# Tuning an antibody Fv against a bacterial DUF4440 protein

The target is a bacterial DUF4440 domain-containing protein: MEPCLDTDPALLDVLETLRRLEPIFHRPEQGTRREDFERMTEADFWEVGASGQRYSRNYVLGVLDARHGHIGDAFWQTSDFRCQAIAPDNYLLTYTLAQSTRTTRRATIWRRTADGWKIVYHQGTVVAAT

The starting Fv, numbered sequentially along each chain: VH: QVQLQESGPGLVKPSETLSLTCTVSGFSLHNVYDHWVRQAPGKGLEWLGVINDKRGTYYNTPFTSRLTISVDTSKNQFSLKLSSVTAADTAVYYCARAVDITFQHWGQGTLVTVSS VL: EIVLTQSPDFQSVTPKEKVTITCRASQAVRDELHWYQQKPDQSPKLLIKHASTLQSGIPSRFSGSGSGTDFTLTINSLEAEDAATYYCQQIYSSLITFGQGTKLEIK

Modelled complex:
Amino acid sequence: MEPCLDTDPALLDVLETLRRLEPIFHRPEQGTRREDFERMTEADFWEVGASGQRYSRNYVLGVLDARHGHIGDAFWQTSDFRCQAIAPDNYLLTYTLAQSTRTTRRATIWRRTADGWKIVYHQGTVVAAT
Amino acid sequence: QVQLQESGPGLVKPSETLSLTCTVSGFSLHNVYDHWVRQAPGKGLEWLGVINDKRGTYYNTPFTSRLTISVDTSKNQFSLKLSSVTAADTAVYYCARAVDITFQHWGQGTLVTVSS
Amino acid sequence: EIVLTQSPDFQSVTPKEKVTITCRASQAVRDELHWYQQKPDQSPKLLIKHASTLQSGIPSRFSGSGSGTDFTLTINSLEAEDAATYYCQQIYSSLITFGQGTKLEIK
């Protein structure tokens, strides 16, 4: 039984803003240098990769910086966006990401700050073949 | 048990279109990703492209203008067309299916020779 | 494009020896590197997934390690049937790439 994942009409402007920023770290218009990724992340940011591994902010920034300005994935499709407010200025954004070998469900906690939108947490989960 | 089998002509003339079909047998799976990989004689593996279960395609950079991958779900088949071939396109062509991220299923491969 | 460089290209080996094959990525790929074995006139066969997880049915003498840019495939007591070409593959990028291959022959 699939969930009903409608976005509250009051949040549609937030949804559109955040949708344009995802998938995080794969959009060259958001910058490709370490300082760009630092601006998009809170100091206590961390993530769970689609393989289940946990990565600290410093590790993630190091991996992204090692791209030397290259974007790591040029092929992806996003769908199934839903946004919900979980606290003042904090939003849970969920979506589906299709790539060349896998489909994942993504969850990102976004925070609106005086310095722009920043992520607090990201998680990917692989959709198993059935 | 999922099984993949390539089929198509083993000889193609220069400037013509190489056309191959991969027939998939076994249970139909959702969230699978079907790929073409080739291997020139004595050389390594070269990824050509993918078609996903939503018919999205993505091709390796040198092939973006010449390669088409398509699917026929009624026949449980996916296909490769590579136009304007030259002798450099002589290779064993493999179809492969990515399941849970990895290429777990491979066809046996079919040699295609480009020669006049 | 993420380039994978294997070392060595070729190695002549004695049965029961430990064999080490390396794969270096031009960009970090986290743990999304896989190893395949290809015997003469056969299709590739998955050996190790996610850098270190042994695929079901693969003998325990095979192991993998590494993360980021540097990865190793180890055969801890080589058998004659292990004569093959070994390829690393990254899938971190949707533009999938393979290493150039490492051919092992039995002395």

Every structure and binding outcome here is a prediction from modeled complexes, not a measurement.

## Trial 1

Should heavy-chain Ser28His + Tyr33Gln be considered a gain-of-binding variant? Yes, it is predicted to gain binding, and it becomes the baseline.

In CDR-H1, His28 only grazes target Thr130, as serine does. Gln33 still rests against target Ser100, Thr101 and Arg102, but trades tyrosine's hydrogen bonds with Thr103 for one to the Arg102 backbone. Heavy-chain Asn52 also picks up target Phe75 and Gln99. Neither mutation can be credited alone.

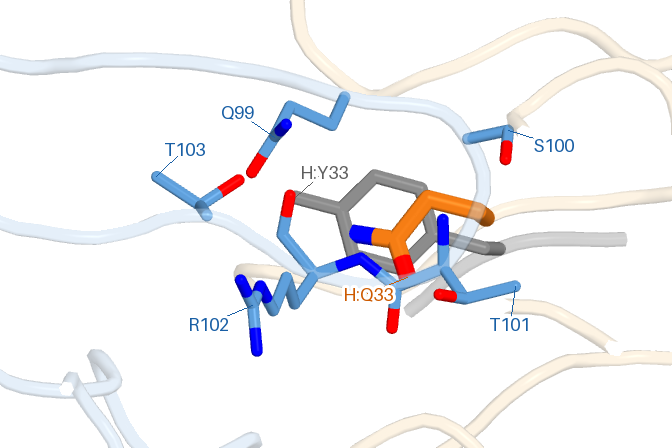
Heavy-chain Tyr33Gln, with the old side chain in gray, the new one in orange and target Gln99 to Thr103 in blue. Only one of the repeated predictions is pictured each time, with dashes for its possible hydrogen bonds; the discussion ignores those that don't recur across predictions.

## Trial 2

What would you expect from light-chain Ser94His + Ile96Thr? Expect much weaker binding, likely.

In the baseline's CDR-L3, Ser94 hydrogen-bonds to target Asp73 and the Phe75 backbone, while Ile96 brushes target Ser100 and Thr101. The variant cannot be placed reliably, so its contacts are unknown. A histidine ring may be too bulky for the space serine occupies.

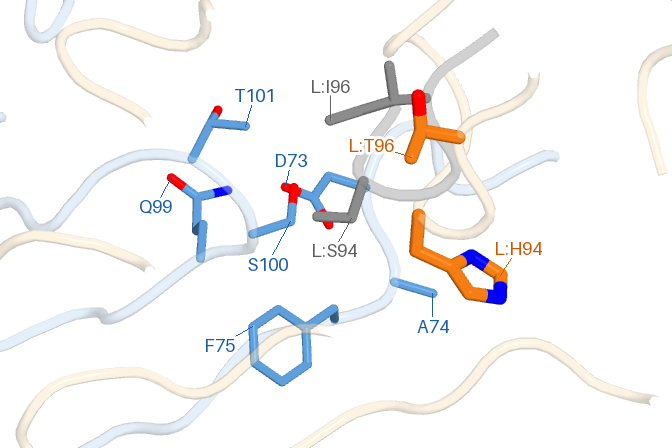
Light-chain Ser94His + Ile96Thr near target Asp73, Phe75, Ser100 and Thr101.

## Trial 3

Judge heavy-chain Thr57Asp + light-chain Ile91Arg: does binding drop? Yes, predicted binding drops steeply.

Thr57 in CDR-H2 hardly reaches target Phe75, whereas Ile91 in CDR-L3 sits against target Thr101. No dependable complex emerges for the variant. One possibility is that the long, positive arginine fits poorly so close to target Arg102.

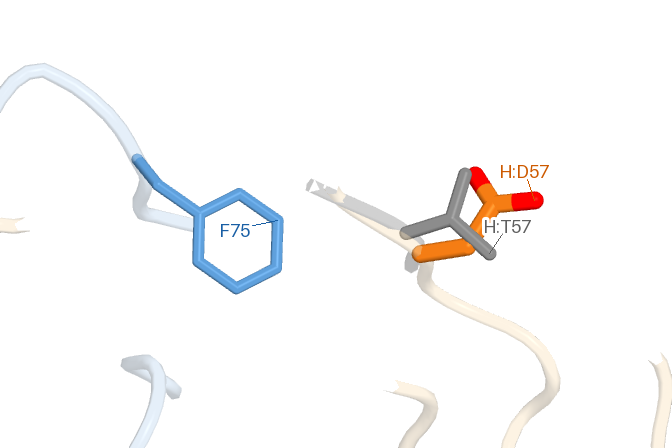
Heavy-chain Thr57Asp, laid onto the earlier design's pose, beside target Phe75.

## Trial 4

What's the predicted effect of light-chain Arg30Tyr + Ser94Asp on binding? Positive, and strongly so. This is the new baseline.

In CDR-L1, the outgoing Arg30 leans only on target Val63. Tyr30 spreads across target Tyr55, Tyr59 and Val63 and hydrogen-bonds to Glu47, a plausible match between a hydroxyl-tipped ring and a greasy patch with an acidic edge. In CDR-L3, Asp94 gives up serine's bonds to target Asp73 and Phe75 for bonds to Ser100 and Thr101. The backbones of light-chain Gly68 and Ile91 also bond to target Tyr59 and Arg102, respectively, although the heavy chain loses some contact with that arginine's loop. Either mutation could drive the gain.

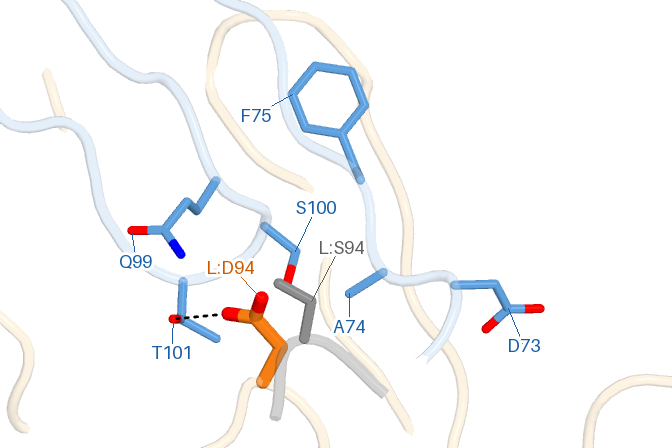
Light-chain Ser94Asp with target Asp73 to Phe75 and Gln99 to Thr101.

## Trial 5

How would you describe the impact of heavy-chain Asn52Ser + light-chain His50Ser? Strongly negative, the prediction says.

In CDR-H2, Asn52 hydrogen-bonds to the backbone of target Gln99, but serine merely skims target Gln77. In CDR-L2, replacing His50 removes most of the packing against target Ser51. Both serines seem too short to do the old jobs.

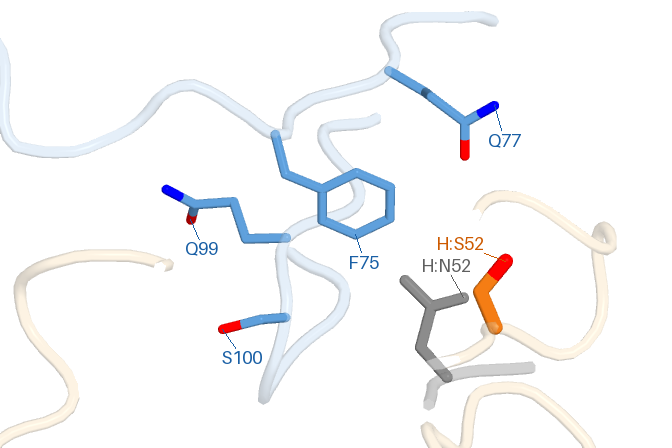
Heavy-chain Asn52Ser near target Phe75, Gln77, Gln99 and Ser100.

## Trial 6

Does heavy-chain Gln33Tyr + Gly56Arg count as a gain-of-binding variant? Yes, it gains predicted binding and takes over as the baseline.

Gln33 by now lies against only target Thr101. The restored tyrosine covers target Ser100 to Arg102 and hydrogen-bonds to both the backbone and side chain of Thr103. In CDR-H2, Arg56 lays a long side chain on target Phe75, which glycine scarcely reaches. Heavy-chain His28 and Leu29 also engage the target's C-terminal tail. The broader packing may explain the gain, though the two mutations' shares are unknown.

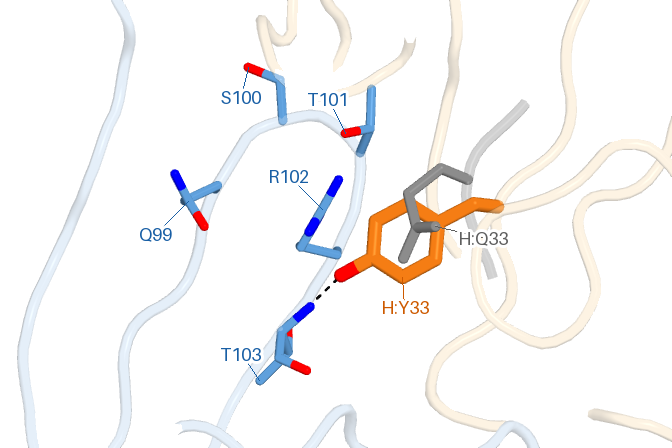
Heavy-chain Gln33Tyr beside target Gln99 to Thr103.

## Trial 7

What would you expect if heavy-chain Arg56Lys + Ile101Val were applied? Expect weaker binding, likely.

Lys56 still meets target Phe75, and Val101 in CDR-H3 still meets target Arg102 and Val126, so the direct contacts don't explain the decline. Losses elsewhere may, including the light-chain Ile91 backbone bond to target Arg102.

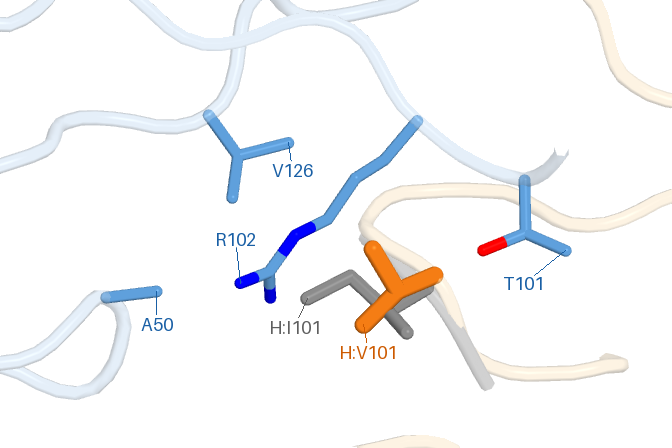
Heavy-chain Ile101Val among target Ala50, Thr101, Arg102 and Val126.

## Trial 8

Judge heavy-chain His28Ser + His30Thr: does binding drop? No, it holds about steady in the prediction, and the baseline stays.

Ser28 loses most of histidine's packing against target Ala129 and Thr130. Thr30 keeps the backbone pairing with target Thr130 and adds a hydrogen bond to it. These CDR-H1 changes may cancel, or the tail may matter little.

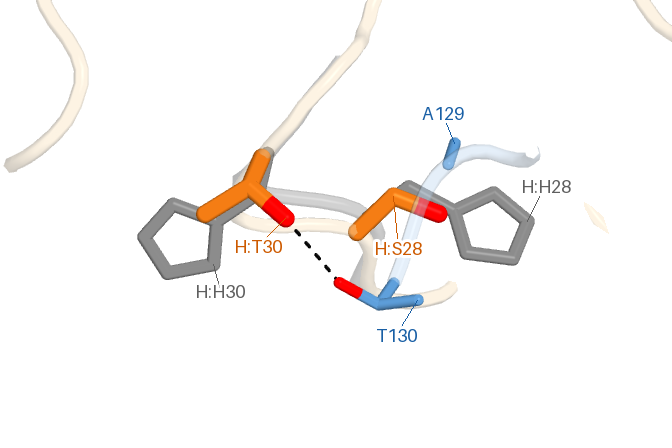
Heavy-chain His28Ser + His30Thr beside target Ala129 and Thr130.

## Trial 9

What's the computed effect of heavy-chain Asn31Gln + light-chain Ala28Asp on binding? Negative.

Gln31 in CDR-H1 rests on target Val127, just as asparagine does. Asp28 in CDR-L1 keeps alanine's contact with target Val63 and adds a hydrogen bond to Tyr59. However, light-chain Ser67 and Gly68 lose their bonds to that tyrosine, and light-chain Tyr30 loses its bond to target Glu47. The new bond seems to cost more than it brings.

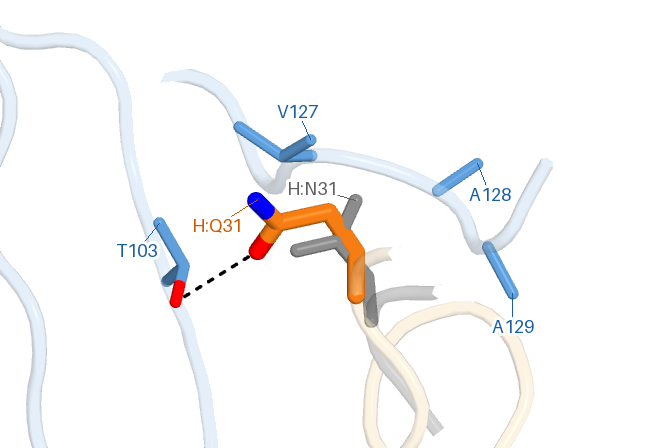
Heavy-chain Asn31Gln near target Thr103 and Val127 to Ala129.

## Trial 10

How would you describe the impact of heavy-chain Val50Asn + light-chain Tyr30Trp? Very negative for predicted binding.

Asn50 in CDR-H2 turns valine's faint contact into a hydrogen bond with the target Ser100 backbone. Trp30 covers tyrosine's patch plus target Val60, but makes no bond to Glu47. Light-chain Ile91 and Asp94 also lose bonds to the target's Ser100 to Arg102 stretch. The added contacts apparently cannot replace these polar links.

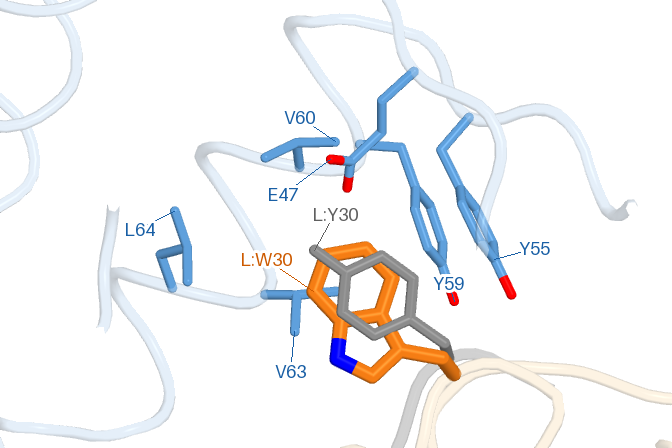
Light-chain Tyr30Trp with target Glu47, Tyr55, Tyr59, Val60 and Val63.

## Trial 11

Should light-chain Ala28Arg + Tyr30Arg be considered a gain-of-binding variant? No, it is predicted to lose a great deal of binding.

Arg28 touches target Val63 as alanine does. Arg30 forms a salt bridge with target Glu47 and stays on Tyr55 and Tyr59, but lets go of Val63, while CDR-L3 loses bonds to target Ser100 and Arg102. Charge pairing may be a poor substitute for the ring's fit, though Arg28 could share the blame.

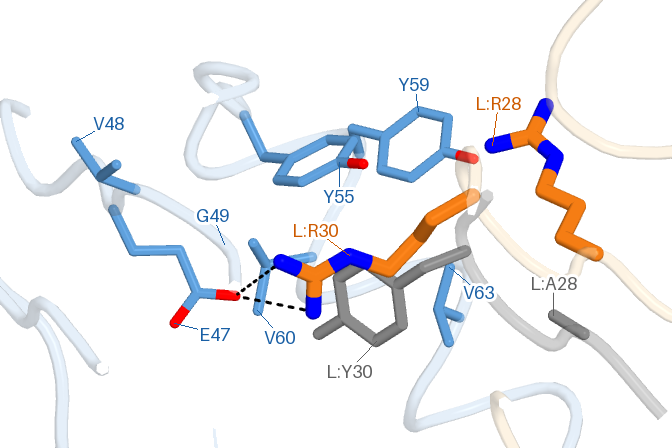
Light-chain Ala28Arg + Tyr30Arg with target Glu47, Tyr55, Tyr59 and Val63.

## Trial 12

What would you expect of light-chain Ala28Phe + Asp94Tyr against this target? Expect far weaker binding, probably.

Ala28 sits against target Val63, and Asp94 nestles along target Gln99 to Thr101, held by hydrogen bonds. With large rings at both positions, the modeled placement is too uncertain to read. Crowding is a reasonable guess, and would fit the earlier result with light-chain His94.

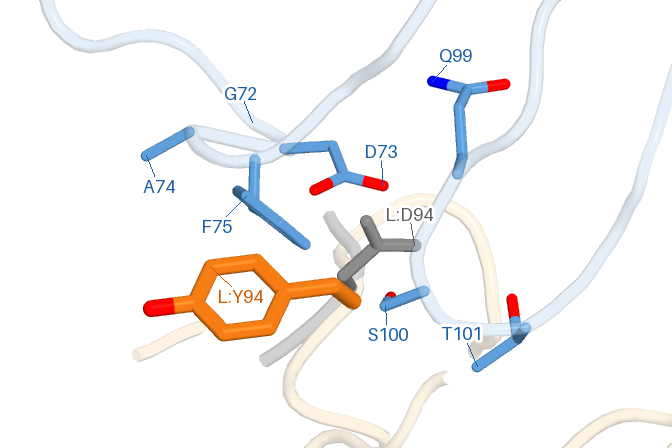
Light-chain Asp94Tyr with target Gly72 to Phe75 and Gln99 to Thr101.

## Trial 13

Judge heavy-chain Leu29Ile + light-chain Tyr92Leu: does binding drop? Yes, modeled binding falls sharply.

Ile29 in CDR-H1 keeps leucine's backbone bond to target Thr130. In CDR-L3, Tyr92 only brushes target Val63, Arg67 and Arg102, and leucine brushes Arg67 alone. These small differences explain little. The damage may be indirect, since neighboring light-chain Ile91 and Asp94 lose their bonds to target Arg102 and Thr101.

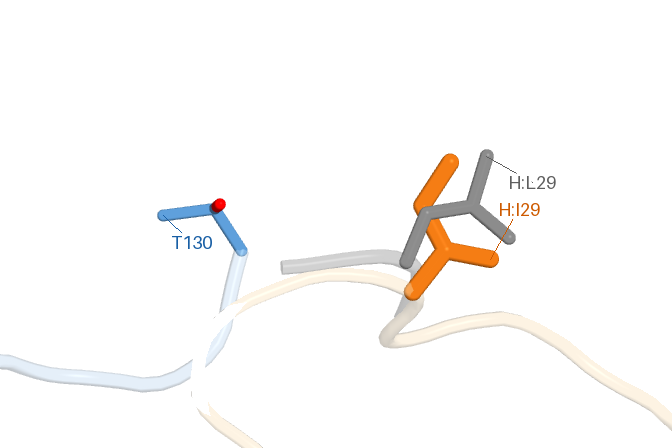
Heavy-chain Leu29Ile beside target Thr130.

## Trial 14

What's the predicted effect of heavy-chain Tyr33Lys + light-chain Glu32Tyr on binding? Negative, by a wide margin.

The pair removes both the Tyr33 ring that lies along target Ser100 to Thr103 and the CDR-L1 carboxylate that forms a salt bridge with target Arg102. The variant has no trustworthy bound structure, perhaps because two holds on the same segment vanish together.

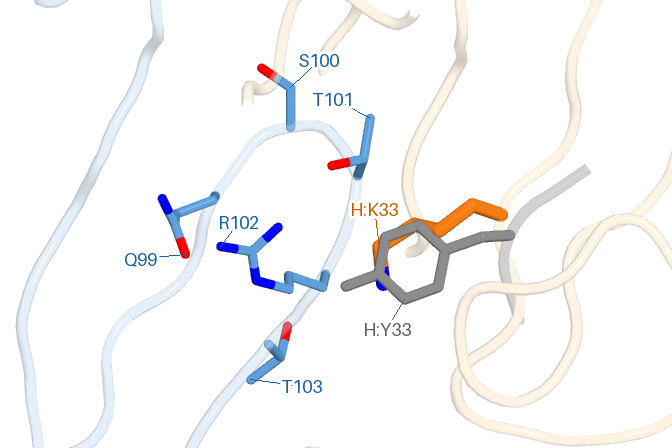
Heavy-chain Tyr33Lys beside target Gln99 to Thr103.

## Trial 15

How would you describe the impact of heavy-chain Arg56Ile + Tyr58Gly on predicted binding? Negative, most likely.

Ile56 keeps arginine's contact with target Phe75 and adds Ser100, but Gly58 all but loses tyrosine's packing on that serine. Heavy-chain His28 and Leu29 also lose contacts with the target's tail. Swapping a ring for glycine may leave a gap and loosen CDR-H2.

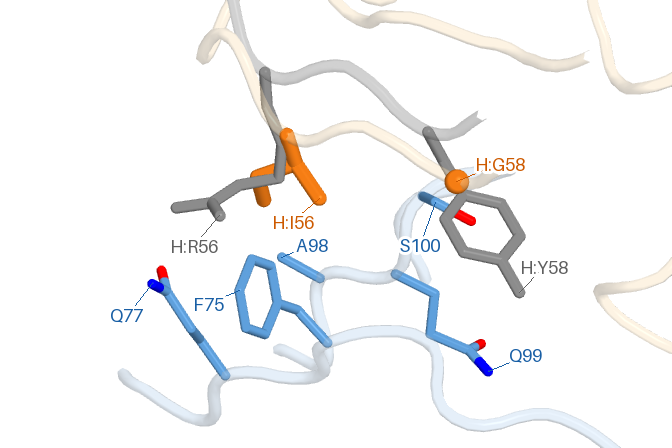
Heavy-chain Arg56Ile + Tyr58Gly near target Phe75, Gln77 and Ser100.

## Trial 16

Is heavy-chain Ile101Ser + light-chain Tyr30Ala a gain-of-binding variant? No, the predicted loss of binding is large.

Ser101 keeps isoleucine's contact with target Arg102 but not Val126. Ala30 cannot hydrogen-bond to target Glu47 and hardly reaches Tyr55, Tyr59 or Val63. Shrinking both side chains probably leaves two nonpolar surfaces poorly covered.

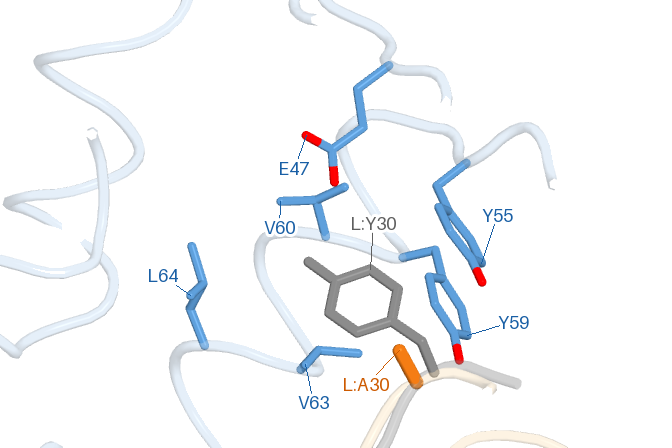
Light-chain Tyr30Ala with target Glu47, Tyr55, Tyr59 and Val63.

## What this target wants from a binder

The best design comes from trial 6 and is predicted to bind far better than the start. It carries heavy-chain Ser28His + Gly56Arg and light-chain Arg30Tyr + Ser94Asp.

Its sequence is: VH: QVQLQESGPGLVKPSETLSLTCTVSGFHLHNVYDHWVRQAPGKGLEWLGVINDKRRTYYNTPFTSRLTISVDTSKNQFSLKLSSVTAADTAVYYCARAVDITFQHWGQGTLVTVSS VL: EIVLTQSPDFQSVTPKEKVTITCRASQAVYDELHWYQQKPDQSPKLLIKHASTLQSGIPSRFSGSGSGTDFTLTINSLEAEDAATYYCQQIYSDLITFGQGTKLEIK

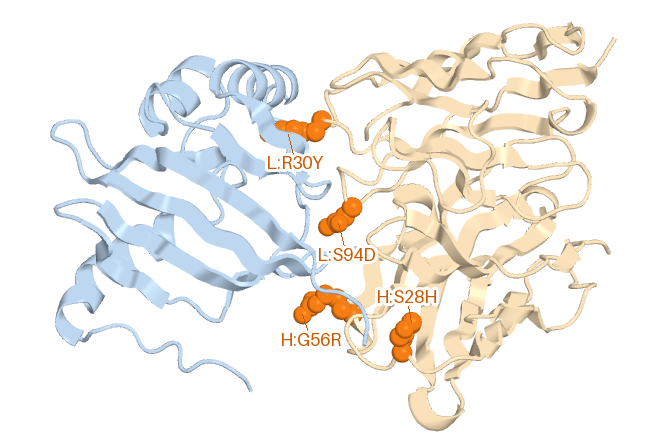
The whole final complex, with the target in pale blue, the binder in pale orange and side chains that differ from the start as orange spheres.

The predictions favor a binder that grips the target's Gln99 to Thr103 segment with both chains. The light chain supplies a compact hydrogen-bond acceptor, Asp94, for target Ser100 and Thr101, and meets target Arg102 with acidic Glu32 and the Ile91 backbone. The heavy chain supplies the rings of Tyr33 and Tyr58, plus hydrophobic Ile101 against target Arg102 and Val126. Nearby, its long Arg56 covers target Phave75.

They also favor tyrosine at light-chain position 30, the only residue tried there that both covers target Tyr55, Tyr59 and Val63 and offers a hydroxyl to Glu47. Heavy-chain positions 28 and 30, at the target's tail, look more forgiving.

Because the mutations come in pairs, single-position lessons remain inferences. With that caution, the predictions favor avoiding rings at light-chain 94, arginine at light-chain 91, and bulk or charge at light-chain 28. They also argue against trimming heavy-chain Asn52, Tyr58 and Ile101 or light-chain His50 and Tyr92, even where the direct contact looks slight.